User: The target is a DinB-like domain-containing protein from Flavobacteriales.

Target sequence: MITKPTELNTSKYFAGYVNLAKGGALIESLEDACEEALVVYQKVSEEQAEFAYADGKWTVKQLVQHVIDTERVFGYRALSIARGDQQNLCGFEEDAFASNDHASLRSWEDIIREYVIVRESTIALFDSFAEAVLDNAGTANGVGFTPRVLGWVLSGHDTHHLNVLKERYLINF

Starting nanobody, numbered sequentially: DVQLQASGGGSVQAGGSLRLSCVASQNVSSFFLMGWYRQVPGSQRERVALISSVGIRYAGSVEGRFTISRDNAKNSIYLQMNNLKPEDSAVYYCRALRFGYYWGQGTQVTVSS

Backbone model:
């Protein structure tokens, strides 16, 4: 059972995602966040998935691809830190990734399928971690993390972007 | 593609029992998440029971009364529903996640007071 960290050895920005995450056990929290997101995603039509609520904002497809990309990057950080890597791991440019994801060339259902595949991989990764490595201290983009913190950030990041979809993109299901 | 076939719904008096079945077109042991959901008209689907990598979970409203199980030889999951209440009346759906998401057709459960 992977509980929330008692001490958040990370920035206030990422601590916000940990606090937003629901539940008391990480694997269940990731499963529940995935299921909550899918309830919303499956109500979005292909046309709605191309929608951006203002100029310069991501389409729904780009927003969900960002969730997927972040999960892959943070999964790598969790893996590396759990394996004892001491280097300062690279950051990534979210807007550049979104501009180059070519999400408009993909069907909405294909993007949702990728979301589920990546979540399953993330859960398998965190389930594989021994208790002893969950609190290994590491650094990414100048910010401190542990595998435990990264897992809970991922769950809270889902909830955050699901709220953005509901509040800004007017997807009320 | 995965297909799910739910059955076993019906009408019963309060305090009665029903057993729902969901047959998958693929091996159910390969699914990442499998579960039962229910929906009352005008409401969102709610999760009733889940089989996941870390175990079995139930909604609080059904815990102790409902039991989810898996039969790998028959590619099926089941929901044994005991001590049924009128509040359990809903359309019940099975769902599976593995490289995507799949829903079965609903089966109606009606519990009379």
């Amino acid at each position: 059972m992977i509980t929330k960290p008692t001490e958040l050895n990370t920035s206030k920005y990422f601590a916000g995602y940990v606090n937003l995450a629901k539940g008391g056990a990480l694997i269940e929290s990731l499963e529940d966040a995935c299921e909550e997101a899918l309830v919303v995603y499956q109500k979005v039509s292909e046309e709605q998935a191309e929608f951006a609520y203002a100029d310069g904002k991501w389409t729904v497809k780009q927003l969900v691809q960002h969730v997927i990309d972040t999960e892959r990057v943070f999964g790598y950080r969790a893996l590396s830190i759990a394996r004892g890597d001491q280097q300062n791991l690279c950051g990534f440019e979210e807007d550049a990734f979104a501009s180059n994801d070519h999400a408009s060339l993909r069907s909405w259902e294909d993007i949702i399928r990728e979301y589920v595949i990546v979540r399953e991989s993330t859960i398998a990764l965190f389930d594989s971690f021994a208790e002893a490595v969950l609190d290994n201290a590491g650094t990414a983009n100048g910010v401190g993390f542990t595998p435990r913190v990264l897992g809970w950030v991922l769950s809270g990041h889902d909830t955050h972007h699901l709220n953005v979809l509901k509040e800004r993109y007017l997807i009320n299901f | 593609d995965v297909q799910l076939q739910a059955s076993g719904g019906g009408s019963v008096q309060a305090g009665g029992s029903l057993r729902l079945s969901c047959v998958a077109s693929q091996n159910v042991s390969s699914f990442f998440l499998m579960g039962w959901y229910r929906q009352v008209p005008g409401s969102q689907r709610e999760r009733v029971a889940l089989i996941s990598s870390v175990g079995i979970r139930y909604a609080g409203s059904v815990e102790g009364r409902f039991t989810i199980s898996r039969d790998n030889a028959k590619n099926s999951i089941y929901l044994q529903m005991n001590n049924l209440k009128p509040e359990d009346s809903a359309v019940y759906y099975c769902r599976a996640l593995r490289f995507g998401y799949y829903w079965g057709q609903g089966t109606q459960v009606t519990v009379s007071s």

Model: All structures and binding outcomes here are computational estimates, and none has been measured.

User: Do F32L, S52I and G100R together improve recognition of the target?

Model: No, predicted recognition worsens sharply. The binder's Phe32 originally rests against target Glu120 and Ile123, Ser52 hydrogen-bonds to target Glu31, and Gly100 only grazes the surface. Isoleucine cannot make that hydrogen bond, but this design has no reliable pose, and no single substitution can be blamed.

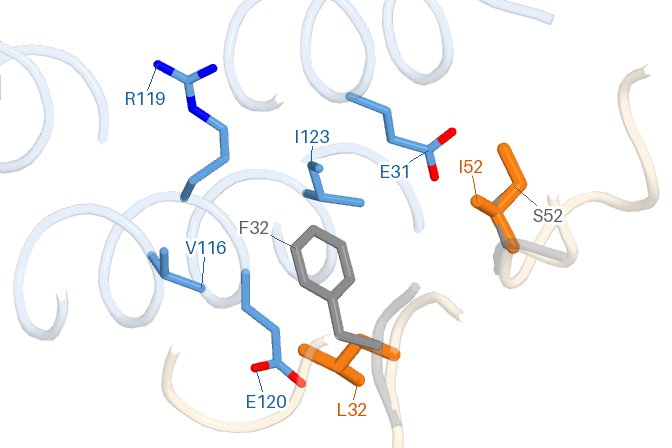
F32L and S52I overlaid on the parent pose near target Glu31, Glu120 and Ile123, with old side chains gray, new ones orange and target residues blue. In every panel, a dashed line is a polar contact in that particular model; the text follows the consensus of the predictions, so the two can differ.

User: Does F32P leave binding unchanged?

Model: No, predicted binding drops steeply, with no dependable pose. Proline removes the aromatic ring and constrains the CDR1 backbone, and either could be responsible.

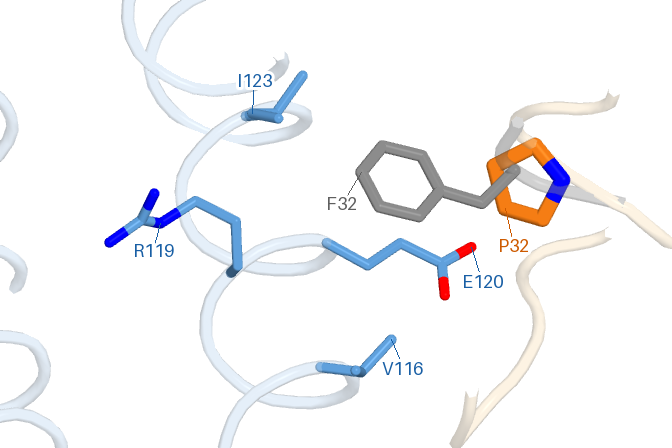
F32P overlaid on the parent pose near target Val116, Arg119, Glu120 and Ile123.

User: In brief, what is the effect of F32W, L97N and Y102I?

Model: Strongly negative in the prediction, and the placement becomes uncertain. Polar asparagine replaces a CDR3 leucine lying against target Leu38 and Val116, while position 32 grows bulkier; either might hurt. The binder's Tyr102 has no consistent contact to lose.

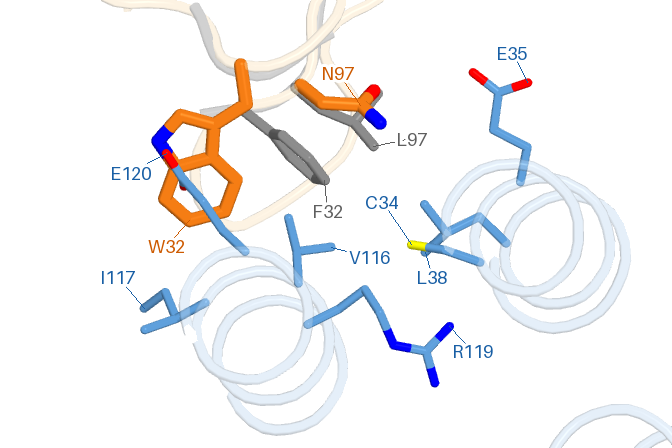
F32W and L97N overlaid on the parent pose near target Leu38, Val116 and Glu120.

User: Should the design with L33D, R95G and Y101Q bind worse than the parent sequence?

Model: Yes, it is predicted to be far worse, with no convincing pose. In the parent, Leu33 touches target Glu31 and Glu35, which would probably repel an aspartate. Also removed are Arg95, which meets target Leu38, and Tyr101, which meets target Gln42 and Ile112.

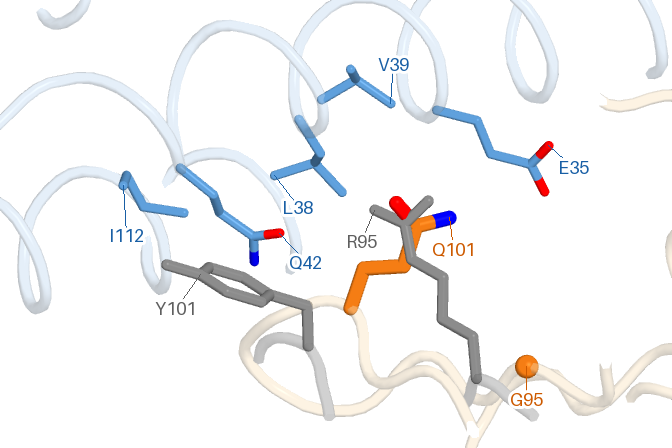
R95G and Y101Q near target Glu35, Leu38, Gln42 and Ile112.

User: Do L33R and G100R improve recognition?

Model: Yes, predicted recognition improves, and this becomes the parent sequence. In a shifted pose, Arg33 hydrogen-bonds to the backbone of target Glu31 and forms a salt bridge with target Glu120, while Arg100 reaches target Gln42. Positive charge plausibly suits this acidic surface, though the pair shares the credit.

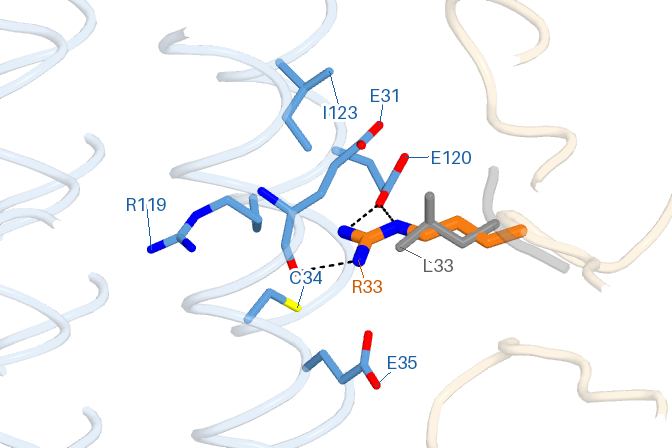
L33R near target Glu31, Cys34, Glu35 and Glu120.

User: Is binding unchanged by R33S, F99G and R100A?

Model: No, computed binding falls heavily, and no trustworthy pose emerges. Small residues replace both new arginines and the CDR3 ring covering target Arg113, Val116 and Ile117, probably sacrificing charge pairing and packing together.

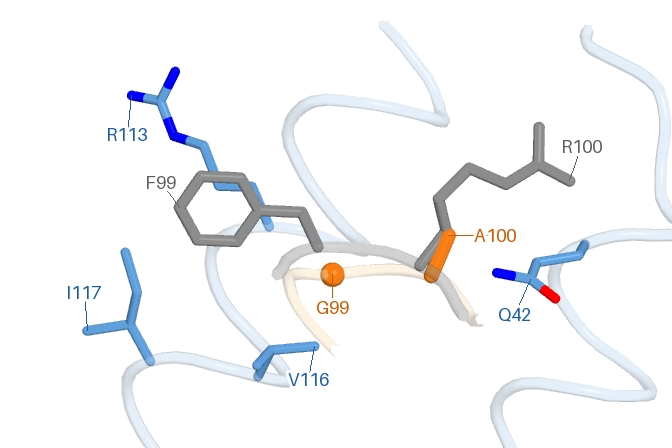
F99G and R100A overlaid on the parent pose near target Gln42, Arg113, Val116 and Ile117.

User: What does L97V do?

Model: Its predicted effect is positive, so it is carried forward. Leucine touches target Leu38, whereas the shorter valine sits against target Glu35. The binder's Phe32 loses target Val116, so the contacts do not readily explain the gain.

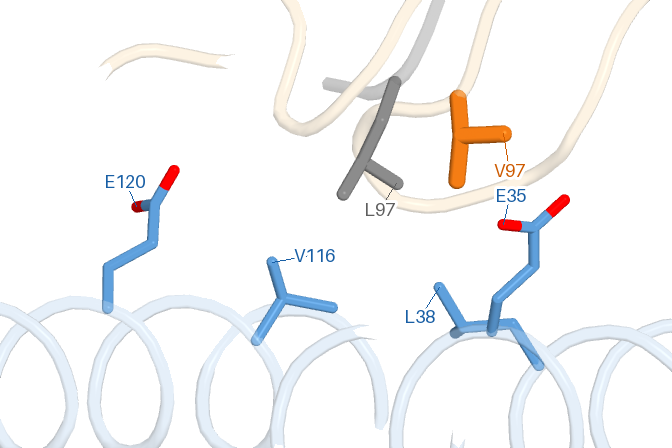
L97V near target Glu35, Leu38, Val116 and Glu120.

User: Should G55T bind worse than the parent sequence?

Model: Yes, much worse in the model. This CDR2 glycine has no lasting contact, while threonine meets target Asp127. The pose shifts and the binder's Phe32 loses target Glu31, Cys34 and Arg119, which may outweigh the added contacts.

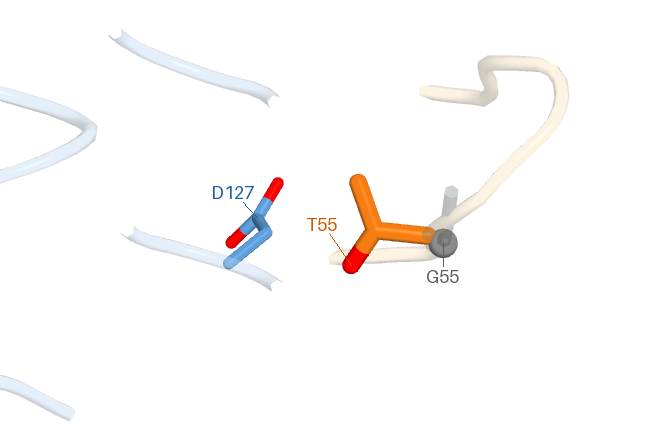
G55T near target Asp127, with the old binder overlaid on the new pose.

User: Does Y101I confer better recognition?

Model: Yes, predicted recognition improves greatly, giving a new parent sequence. Like tyrosine, isoleucine touches target Val39 and keeps a backbone hydrogen bond to target Gln42, but it also reaches target Leu38. The binder's Phe32 gains target Glu35 and Val116. A compact aliphatic side chain seems to fit this hydrophobic patch better.

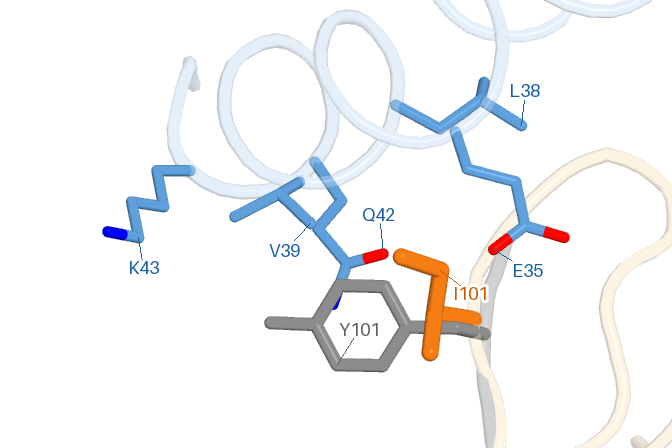
Y101I near target Leu38, Val39 and Gln42.

User: Does R57N leave binding unchanged?

Model: Yes, predicted binding is about the same, and the parent stays. Asparagine still touches target Glu28 but gives up arginine's salt bridges to target Glu28 and Asp32, suggesting that these CDR2 charge pairs are dispensable.

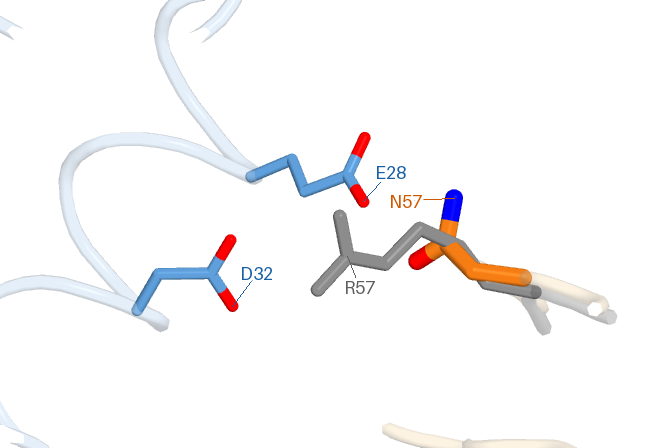
R57N near target Glu28 and Asp32.

User: What is the effect of F32W on its own?

Model: Strongly negative, as modelled. Phenylalanine now nestles between two helical stretches of the target, Glu31 to Glu35 and Val116 to Ile123. Tryptophan loses target Glu35, Val116 and Arg119, and the binder's Val54 leaves target Ile123 and Asp127. The larger ring probably cannot settle as deeply.

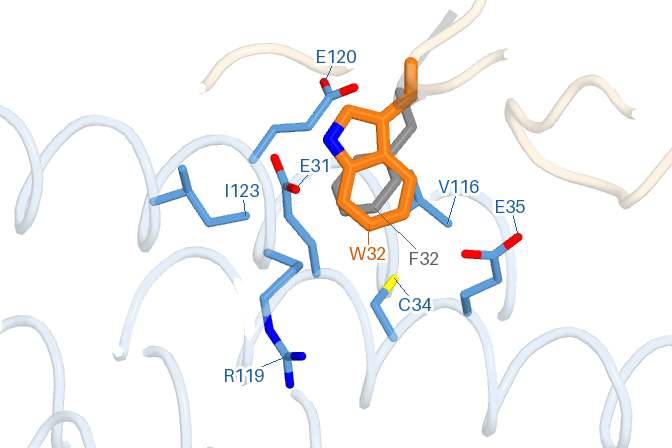
F32W among target Glu31, Cys34, Glu35, Val116, Arg119, Glu120 and Ile123.

User: Should S30D bind worse than the parent sequence?

Model: No, it is expected to bind about equally, and it is not kept. Neither residue at this CDR1 position steadily touches the target, so the added charge presumably matters little.

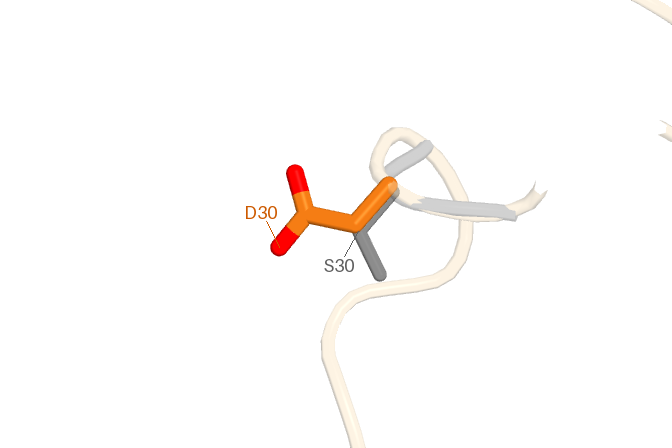
S30D, with no target residue close enough to draw.

User: Do F31M, G55T and R57N together improve recognition?

Model: Yes, predicted recognition improves, and all three join the parent sequence. Unlike glycine, Thr55 lies against target Ile27, Glu28 and Glu31, hydrogen-bonding to the last. Asn57 again gives up the salt bridges, and position 31 stays clear of the target. G55T alone hurts an earlier parent, so its value seems to depend on its surroundings.

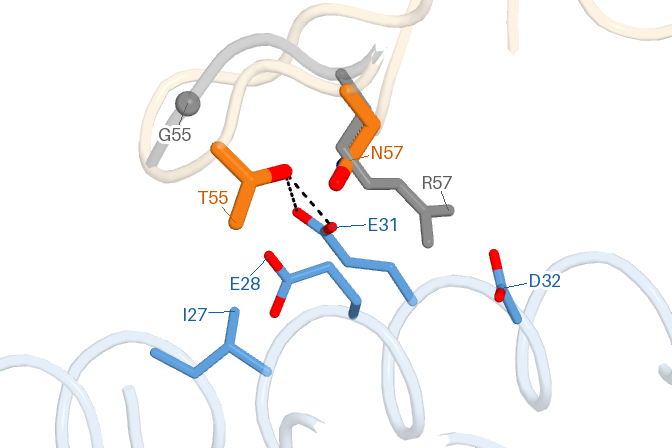
G55T and R57N near target Ile27, Glu28, Glu31 and Asp32.

User: Do V97Y and F99W leave binding unchanged?

Model: No, predicted binding goes down substantially. Tyr97 adds contact with target Leu38 and a hydrogen bond to the backbone of target Glu31. However, Trp99 loses target Val116 and Ile117, and Phe32 loses target Glu35 and Arg119. The extra bulk may disrupt close packing.

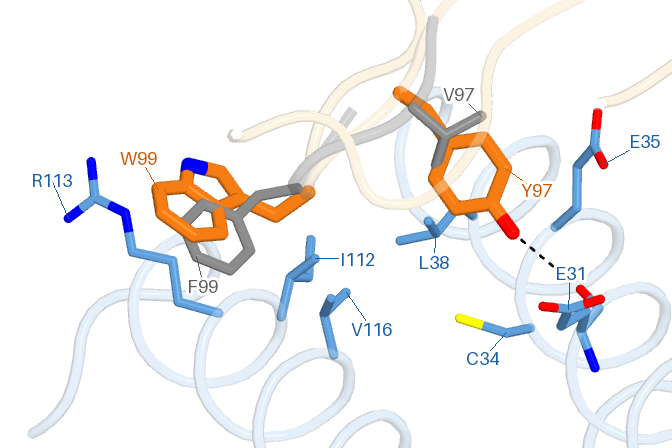
V97Y and F99W near target Glu31, Leu38, Arg113 and Val116.

User: What is the effect of S53R?

Model: Neutral in the prediction, so it is set aside. Serine has no regular partner, while arginine forms a salt bridge with target Glu120. The binder's Arg98 already pairs with that glutamate, which may limit the benefit.

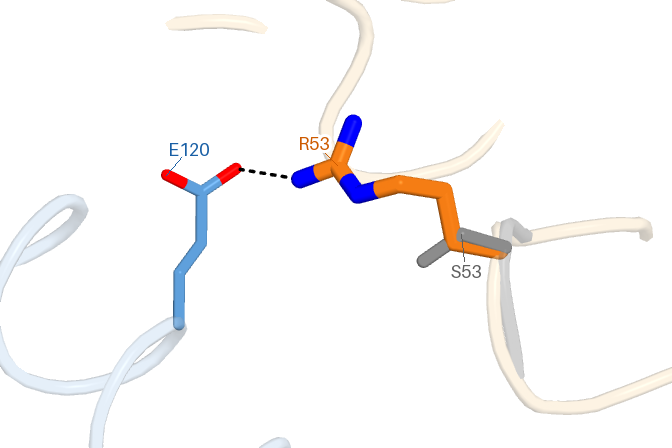
S53R near target Glu120.

User: Should S53R with F99Y bind worse than the parent sequence?

Model: No, modelled binding is similar, and the parent remains. Arg53 again pairs with target Glu120, and tyrosine keeps phenylalanine's contacts with target Arg113, Val116 and Ile117. The extra hydroxyl appears tolerated.

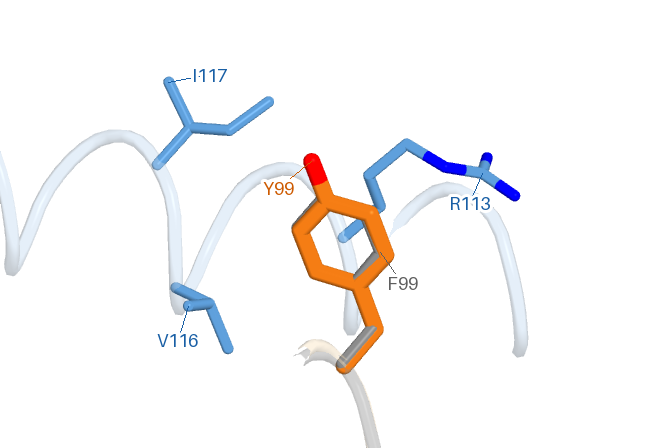
F99Y near target Arg113, Val116 and Ile117.

User: Does R33Y improve recognition?

Model: No, predicted recognition is far poorer. In the current parent, Arg33 forms salt bridges with target Glu31, Asp32 and Glu35. Tyrosine touches both glutamates but has no charge to offer, and nearby binder residues lose contacts too. This acidic cluster apparently favors a positive partner.

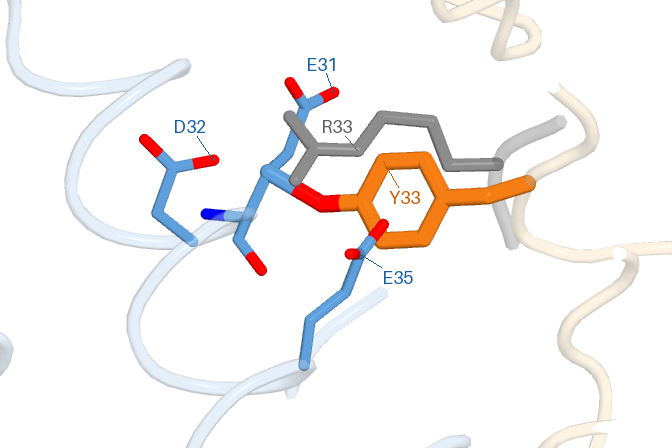
R33Y near target Glu31, Asp32 and Glu35.

User: Is binding unchanged by T55H and R95S?

Model: No, predicted binding goes down, so neither is kept. His55 retains the hydrogen bond to target Glu31 but loses target Ile27, while Ser95 forfeits arginine's salt bridge with target Glu35. Either loss could account for the decline.

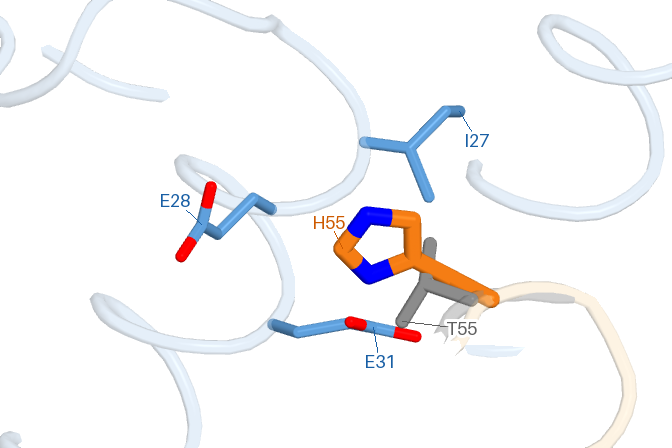
T55H near target Ile27, Glu28 and Glu31.

User: Which design is best overall?

Model: The one carrying F31M, L33R, G55T, R57N, L97V, G100R and Y101I. It has a confidently modelled interface and is predicted to bind far better than the start.

Final sequence: DVQLQASGGGSVQAGGSLRLSCVASQNVSSMFRMGWYRQVPGSQRERVALISSVTINYAGSVEGRFTISRDNAKNSIYLQMNNLKPEDSAVYYCRAVRFRIYWGQGTQVTVSS

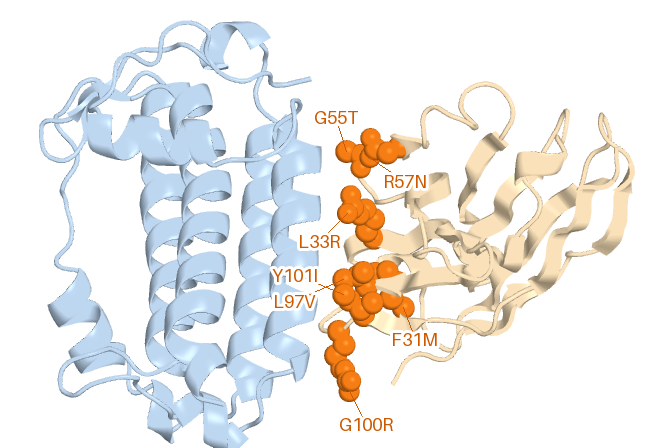
The final complex, with the target pale blue, the binder pale orange and substituted side chains as orange spheres.

User: What does this target want from a binder?

Model: The predictions favor close hydrophobic packing beside well-placed positive charge. The binder's Phe32 fits between the target's helices, phenylalanine or tyrosine at 99 covers target Val116 and Ile117, Ile101 suits target Leu38 and Val39, and valine is preferred to leucine at 97. Arg33 engages the target's Glu31, Asp32 and Glu35 cluster, with Arg95 also pairing with target Glu35 and Arg98 with target Glu120. In CDR2, Val54 packs against target Ile27 and Ile123, while Ser52 and, in the final context, Thr55 hydrogen-bond to target Glu31.

The predictions disfavor proline or tryptophan at 32, losing the charge at 33, and enlarging 97 and 99 together. Salt bridges from 53 or 57 make little predicted difference, so where a charge sits appears to matter more than how many there are.